# Designing an antibody Fv against a Comamonas DUF4224 domain-containing protein

The target is a DUF4224 domain-containing protein from Comamonas, possibly a single domain of it.

Target sequence: MEVAMDQTGEFLLPQEIKRMASAGKLDQQEAFLKKEGIPHKRLGRRILVSRAHARAWLTGVVFTPSRGINLGAVR

Starting Fv, with heavy (H:) and light (L:) chains each numbered sequentially: VH: QVQLKQSGPGLVQPSQSLSITCTVSGFSLTDYEVHWVRQSPGKGLEWLGLIDDEGDKIYSPAFISRLSISEDNSKSQVFFKMNSLQADDTAIYFCARTYIDYRGQIIGYWGQGTSVTVSS VL: DIVMTQSQKFMSTTVGDRVSITCKASQNILFALAWYQQKPGQSPKLLIYSATRRYTGVPDRFTGSGSGTDFTLTISNMQSEDLADYFCQQDYSESSSTFGGGTKLEIK

A model of the two together, with the target as the first chain:
């Protein structure tokens, strides 16, 4: 059985990142994500943020890029 | 339904300016990028630049010295201006709106094109 | 600039065949590649984005594959309406975008 594709995807839509960061420009969005420690990747004119990481961030999870489990790096 | 309708002159004299208006419907310019692309038999498809959903512009390095993109959100219009046209600028010029997916914005909806001839 | 190369400018095929059109990037562009179909007198139409994802309404006989530098658009069970030009495009660069030179499909 072919797995049903998750059409909403594993990543936030650009508009969702804009709302999350309260910022319209990619550099400001990236600065917010860095400040909050949210795992992300900048790919040209797009930013990839996992829905799982965004949800975890909302519940108070603190991501530690140097020593802790990096959910983005595991993927 | 998403539409991009283009206007502008079809014949331009050398060293003159080209102006094209892209009038959009079915979406807001504050939500999507609009790109400009031209197509010629000799050079194929060439990306010229964009205006993003915040009104900021990015121009192709090859055209940055003579290209200007602007918009009027209240009229749903994007304006393209290119100066100092020469014969090798003869092409079909397109405006195009992005398609947005969780992986980014991709050119997805094209205008009908404006055929531009620069007489020598 | 990132150069996108479609090495075959023309390809002849027949209805029902499987056709593969290739596109090579001059540097790693990850998955930042789109495919377009253009019929004579028409604007280009988006077929595939992010290297492998079909745009809405595109028949499943169109398949995108590859990543990095080598990409392929495959048409299984070629139909007469698939006679067109096909272009790849990179959208990896923050400052520019580039298209391949195109591949024209012809029916034998």
């Amino acid at each position: 059985m072919e797995v049903a594709m998750d059409q909403t995807g594993e990543f936030l839509l650009p508009q969702e990142i804009k709302r999350m960061a309260s910022a319209g420009k990619l550099d400001q969005q990236e600065a917010f994500l860095k400040k909050e420690g949210i795992p992300h990747k900048r790919l040209g004119r797009r930013i990839l943020v996992s829905r799982a990481h965004a949800r975890a961030w909302l519940t108070g999870v603190v991501f530690t890029p140097s020593r802790g489990i990096n959910l983005g790096a595991v993927r | 339904q998403v539409q991009l309708k283009q206007s502008g002159p079809g014949l331009v004299q050398p060293s003159q300016s080209l102006s094209i208006t892209c009038t959009v419907s079915g979406f807001s310019l504050t939500d999507y990028e609009v790109h400009w692309v031209r197509q010629s038999p000799g050079k194929g498809l060439e990306w010229l630049g964009l205006i993003d959903d915040e009104g900021d512009k990015i121009y192709s390095p090859a055209f940055i010295s003579r290209l200007s993109i602007s918009e009027d959100n209240s009229k749903s219009q994007v304006f393209f201006k290119m100066n100092s046209l020469q014969a090798d600028d003869t092409a079909i010029y397109f405006c195009a709106r992005t398609y947005i997916d969780y992986r980014g914005q991709i050119i997805g909806y094209w205008g009908q094109g404006t055929s531009v001839t620069v007489s020598s | 600039d990132i150069v996108m190369t479609q090495s075959q400018k023309f390809m002849s095929t027949t209805v029902g065949d499987r056709v593969s059109i290739t596109c090579k990037a001059s540097q790693n562009i990850l998955f930042a590649l789109a495919w377009y179909q253009q019929k004579p007198g028409q604007s280009p139409k988006l077929l595939i984005y992010s290297a492998t994802r079909r745009y809405t309404g595109v028949p499943d006989r169109f398949t995108g594959s590859g990543s990095g530098t080598d990409f392929t658009l495959t048409i299984s069970n070629m139909q007469s309406e698939d006679l067109a030009d096909y272009f790849c495009q990179q959208d990896y660069s923050e400052s520019s975008s580039t298209f391949g030179g195109g591949t024209k499909l012809e029916i034998k």

All structures here, and all verdicts on whether a change strengthens, weakens or preserves binding, are computed rather than measured.

## The heavy- and light-chain loops

Round 1 makes the substitution H:D101E in CDR-H3, and predicted affinity is about the same. Glutamate keeps the negative charge and extends it by one methylene. Neither version settles into a reliable position on the target, so there are no contacts to compare. The starting design remains the parent sequence, the best design so far, on which each round builds.

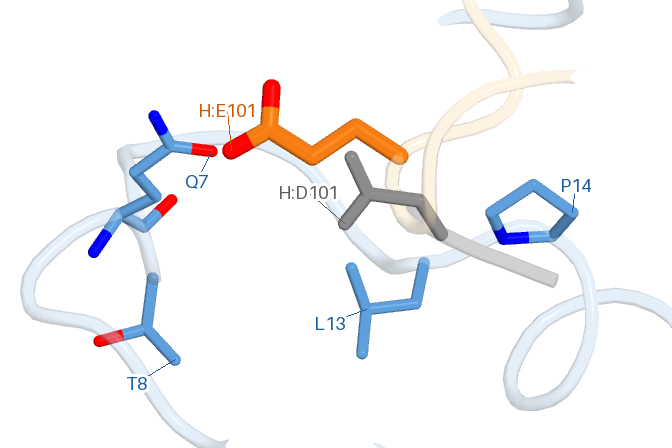
H:D101E beside target Q7, T8, L13 and P14, with the old side chain in gray, the new one in orange and target residues in blue. Each close-up shows one of several predicted models, with close polar atoms joined by dashes; the discussion ignores those that don't recur across predictions.

In round 2, L:S93T in CDR-L3 has no appreciable predicted effect. Threonine keeps the hydroxyl and adds a methyl group, but the placement of the Fv is still uncertain. Serine stays.

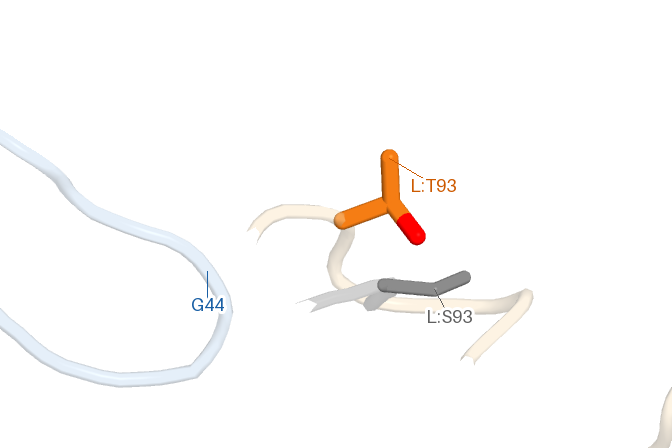
L:S93T near target G44.

Round 3 tries H:T30S in CDR-H1, which is expected neither to help nor to hurt. The serine has no consistent contact with the target, which may be why losing a methyl group matters so little. The parent sequence keeps threonine.

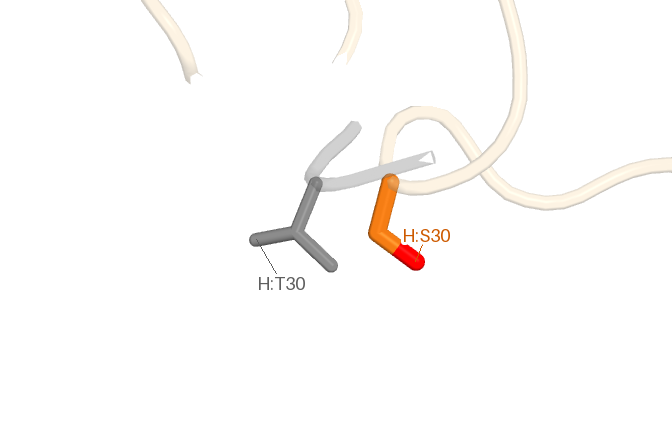
H:T30S, with no target residue close enough to show.

With L:S93G in round 4, predicted affinity is again essentially unchanged. Glycine removes the side chain, frees the backbone and only grazes target R45. Neither enlarging nor removing this side chain has made a difference, and serine is retained.

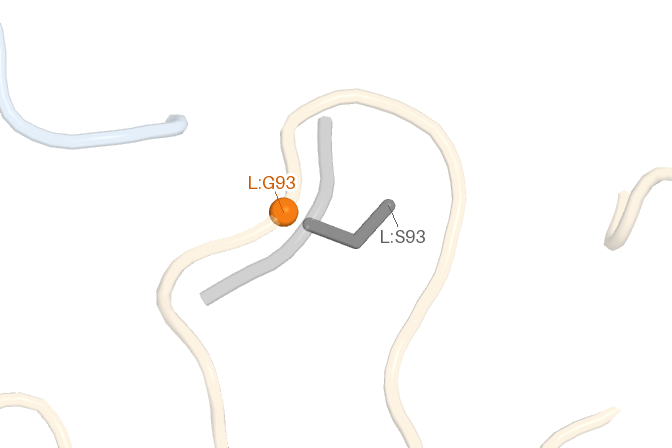
L:S93G, with no target residue within drawing distance.

Round 5 introduces L:D91Q, also in CDR-L3, and gives an equivalent predicted binder. A longer, neutral amide replaces the carboxylate, yet the model still cannot place the Fv with confidence. The substitution is set aside.

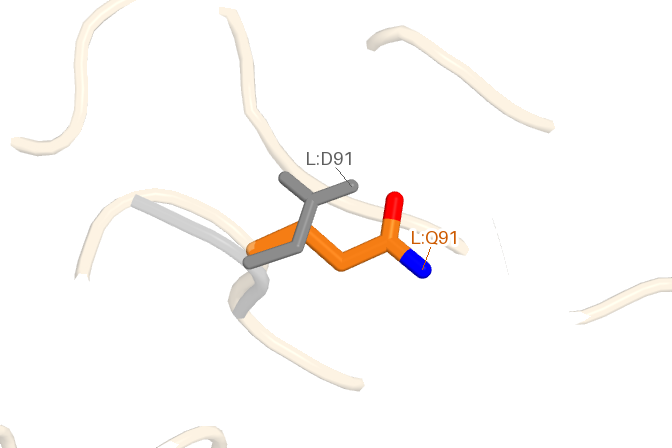
L:D91Q, with the old binder laid onto the new pose and no target residue near enough to draw.

## Along CDR-H3

Round 6 reverses a charge with H:R103E, and the predicted effect is neutral. The glutamate rests against target F11, and its backbone hydrogen-bonds to target R46. These contacts bring no clear advantage over a parent sequence with no settled binding mode, so arginine remains.

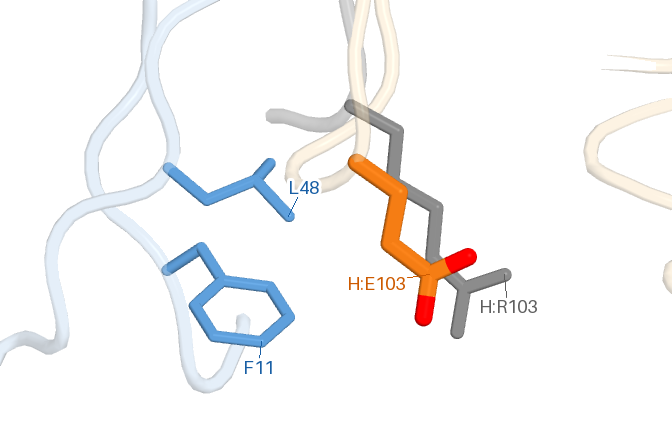
H:R103E beside target F11 and L48.

In round 7, H:Y102D makes predicted affinity increase sharply. Where the tyrosine version had no dependable placement, the aspartate lies against target G9 and F11 and hydrogen-bonds to the backbone of E10 and F11. A short carboxylate is well suited to accepting hydrogen bonds from the exposed amide groups of a loop, and this probably helps anchor CDR-H3. The variant becomes the parent sequence.

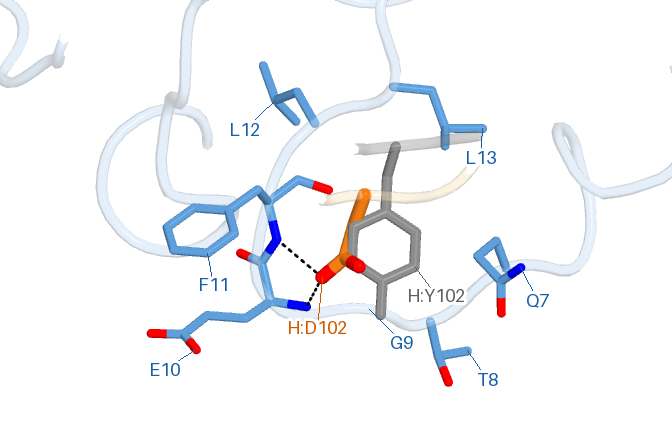
H:Y102D beside the target segment from Q7 to L13.

Round 8 tests H:Y109H, which leaves predicted affinity about level. Tyrosine only brushes target E2, whereas histidine sits more closely against it. Both are polar rings able to donate a hydrogen bond, and the closer contact brings no evident benefit. Tyrosine is kept.

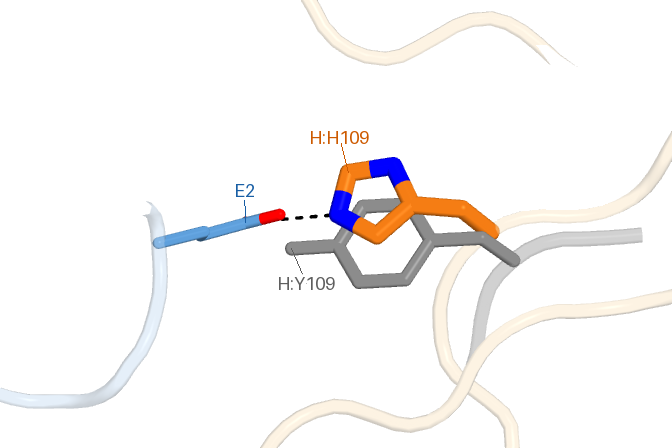
H:Y109H next to target E2.

H:I106T, in round 9, is expected to help. Neither side chain touches the target consistently, but the Fv shifts position. H:D52 gains a salt bridge with target R45, and the backbone of H:D101 gains a hydrogen bond to R46. H:D102 gives up its packing on F11 and its earlier bonds to the E10 and F11 backbone, forming a backbone-to-backbone bond with F11 instead.

The benefit therefore seems indirect. Threonine is branched like isoleucine but smaller and polar, and it may change how the loop sits. It is carried forward.

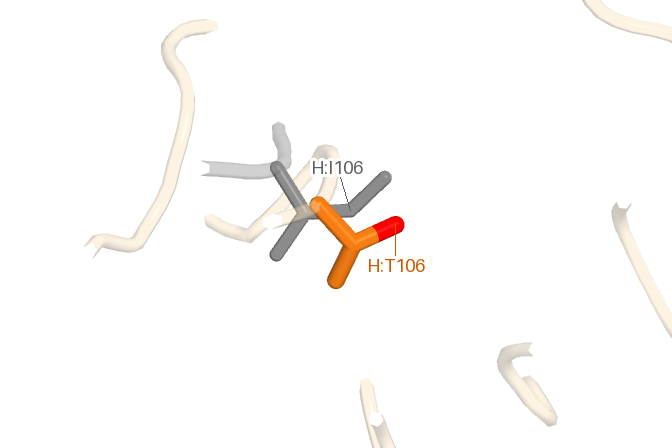
H:I106T, with no target residue close enough to appear.

Round 10 makes H:D101F, and the result is a better predicted binder. Both residues hydrogen-bond to target R46 through their backbone, and the phenyl ring adds no steady target contact of its own. The Fv shifts again: H:R97 gains a salt bridge with target E2, while H:D102 recovers its packing on F11 and its bond to the E10 backbone. The backbone-to-backbone bond with F11 is lost, as is the packing of L:F31 on F11.

Removing a charge or adding bulk may reseat the loop, something the conservative glutamate of round 1 would be unlikely to do. Phenylalanine joins the parent sequence.

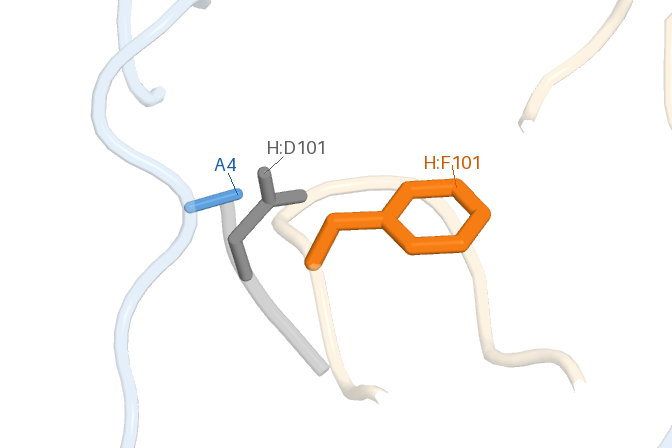
H:D101F near target A4, with the old binder laid onto the new pose.

## Around target F11, L43 and V74

In round 11, L:F31V in CDR-L1 is expected to hurt. Phenylalanine lies against target L43 and V74, while valine makes no lasting contact. It is hydrophobic too, but apparently too short to reach these nonpolar side chains.

Elsewhere, H:Y32 gains contact with target E2, but H:D102 loses its packing on F11, H:Y109 its hydrogen bond to E2, and L:E94 its backbone bond to R45. The parent sequence retains phenylalanine.

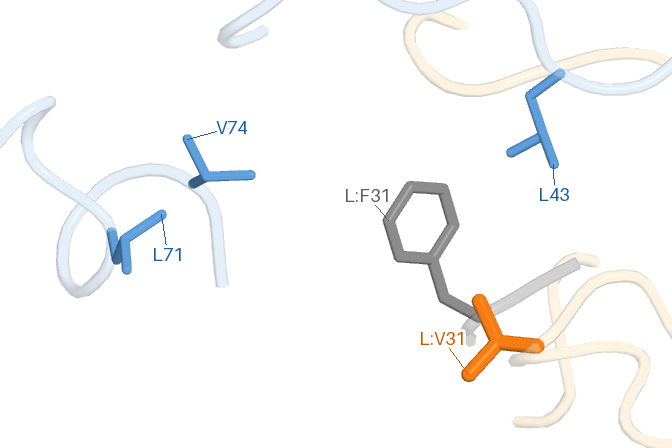
L:F31V with target L43, L71 and V74.

Round 12 brings H:R103I, and predicted affinity is much lower. Arginine stretches across target F11, L48, V74 and R75 and hydrogen-bonds to the R75 backbone. Isoleucine keeps only the F11 and L48 contacts. In addition, H:E33 loses its packing on R45, H:D52 its salt bridge with R45, and H:D102 its bond to the E10 backbone.

Arginine seems to do two jobs, offering a long stem for packing and a tip that donates hydrogen bonds, and it stays. Glutamate was probably tolerated in round 6 because that parent sequence had no settled interface to lose.

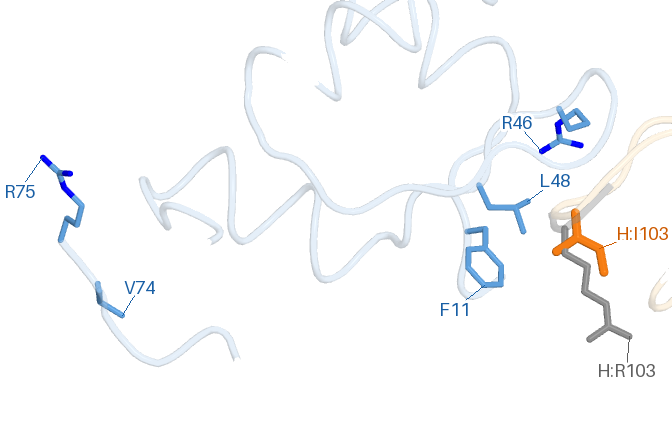
H:R103I among target F11, R46, L48, V74 and R75.

Round 13 restores an original residue with H:D102Y, and the predicted effect is negative. Tyrosine preserves the F11 contact and the backbone bond to R46, and it touches target Q7 and T8. However, it loses the G9 contact and the hydrogen bond to the E10 backbone. Together with round 7, this suggests that a compact hydrogen-bond acceptor suits the loop better than a broad ring. Aspartate remains.

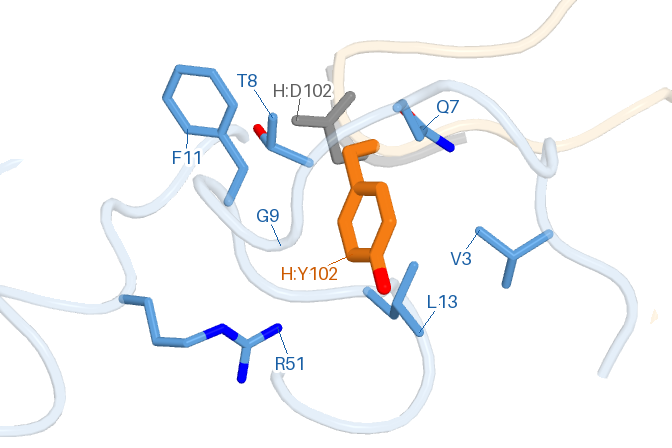
H:D102Y with target V3, Q7, T8, G9, F11, L13 and R51.

## CDR-H2 and the light chain

With H:I58Q in round 14, predicted affinity hardly changes. Isoleucine and glutamine both just skim target R45. This CDR-H2 position appears to lie at the rim of the interface, where a nonpolar and a polar side chain serve equally well. The parent sequence is unchanged.

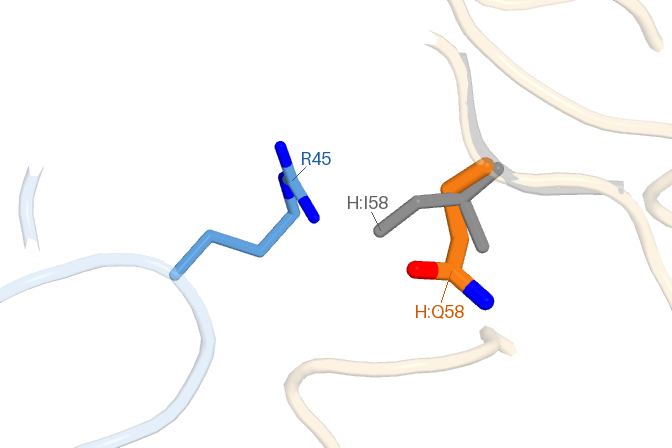
H:I58Q near target R45.

In round 15, L:L30Y in CDR-L1 gives a poorer predicted binder. Leucine packs against target L71, whereas tyrosine meets L43 instead. L:F31 gains contacts with R46 and L48, and H:R103 gains a backbone bond to R46. Against this, H:E33 and H:L50 lose their packing on R45, and H:D52 loses its salt bridge to it.

The larger ring seems to rearrange the interface at the expense of the heavy chain's hold on R45. Leucine is retained.

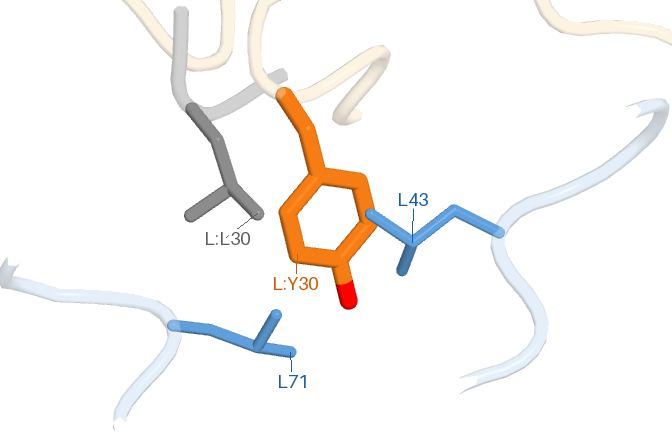
L:L30Y beside target L43 and L71.

Round 16 changes the light-chain framework with L:Y49R, and predicted affinity decreases steeply. Tyrosine has no regular target contact, and arginine only grazes target D6, without forming a salt bridge. L:E94 loses its backbone bond to R45, but that alone hardly explains so large a drop. The tyrosine may support the neighboring loops, and it is kept.

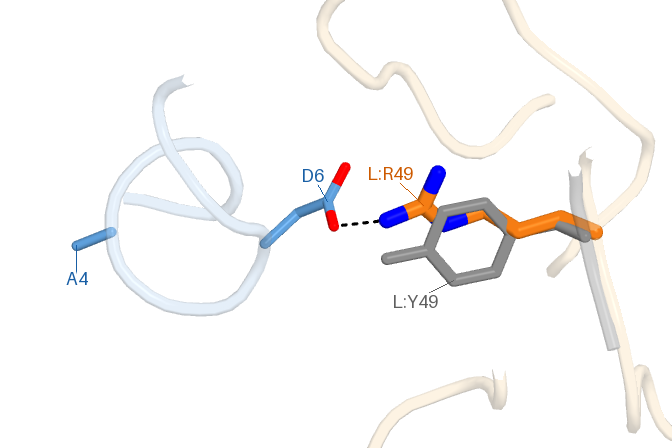
L:Y49R near target A4 and D6.

## The whole interface

The best design is the one from round 10, carrying H:D101F + H:Y102D + H:I106T. It is a far better predicted binder than the starting Fv, although its interface is modelled with only moderate confidence.

Final sequence: VH: QVQLKQSGPGLVQPSQSLSITCTVSGFSLTDYEVHWVRQSPGKGLEWLGLIDDEGDKIYSPAFISRLSISEDNSKSQVFFKMNSLQADDTAIYFCARTYIFDRGQTIGYWGQGTSVTVSS VL: DIVMTQSQKFMSTTVGDRVSITCKASQNILFALAWYQQKPGQSPKLLIYSATRRYTGVPDRFTGSGSGTDFTLTISNMQSEDLADYFCQQDYSESSSTFGGGTKLEIK

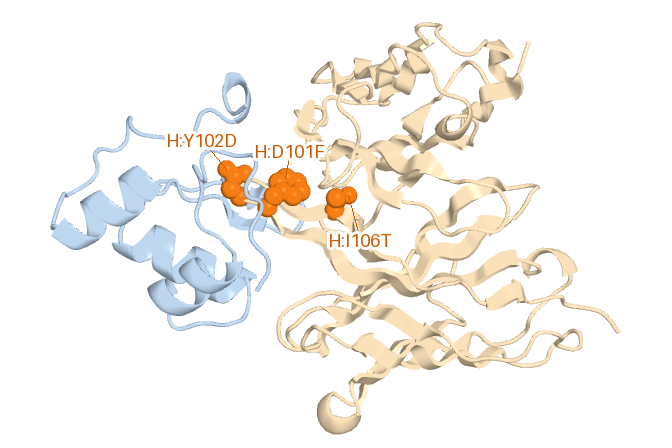
The final complex, with the target in pale blue, the binder in pale orange and the side chains that differ from the start as orange spheres.

The predictions favor a CDR-H3 that engages the target's G9–F11 loop and R46 together. H:102 does best with a short acceptor, aspartate, for the loop backbone, and H:103 with a long arginine that spans F11, L48 and V74 and bonds to the R75 backbone. The main chain of H:F101, H:D102 and H:G104 hydrogen-bonds to R46. Phenylalanine at H:101 and threonine at H:106 are also preferred, apparently for how they position the loop.

On the light chain, the predictions favor nonpolar side chains of the right size: phenylalanine at L:31 for target L43 and V74, and leucine at L:30 for L71.

Complementary charges surround these contacts in the model. H:E33 and H:D52 pair with target R45, H:D53 and H:E54 with K18, H:D56 with K25, L:E94 with R42, and H:R97 with E2. None of these binder positions was substituted, so their individual worth is untested.

The predictions argue against tyrosine at H:102 or L:30, a short aliphatic residue at H:103 or L:31, and arginine in place of framework L:Y49. They also counsel against disturbing target R45, which loses contacts in four of the five variants with lower predicted affinity.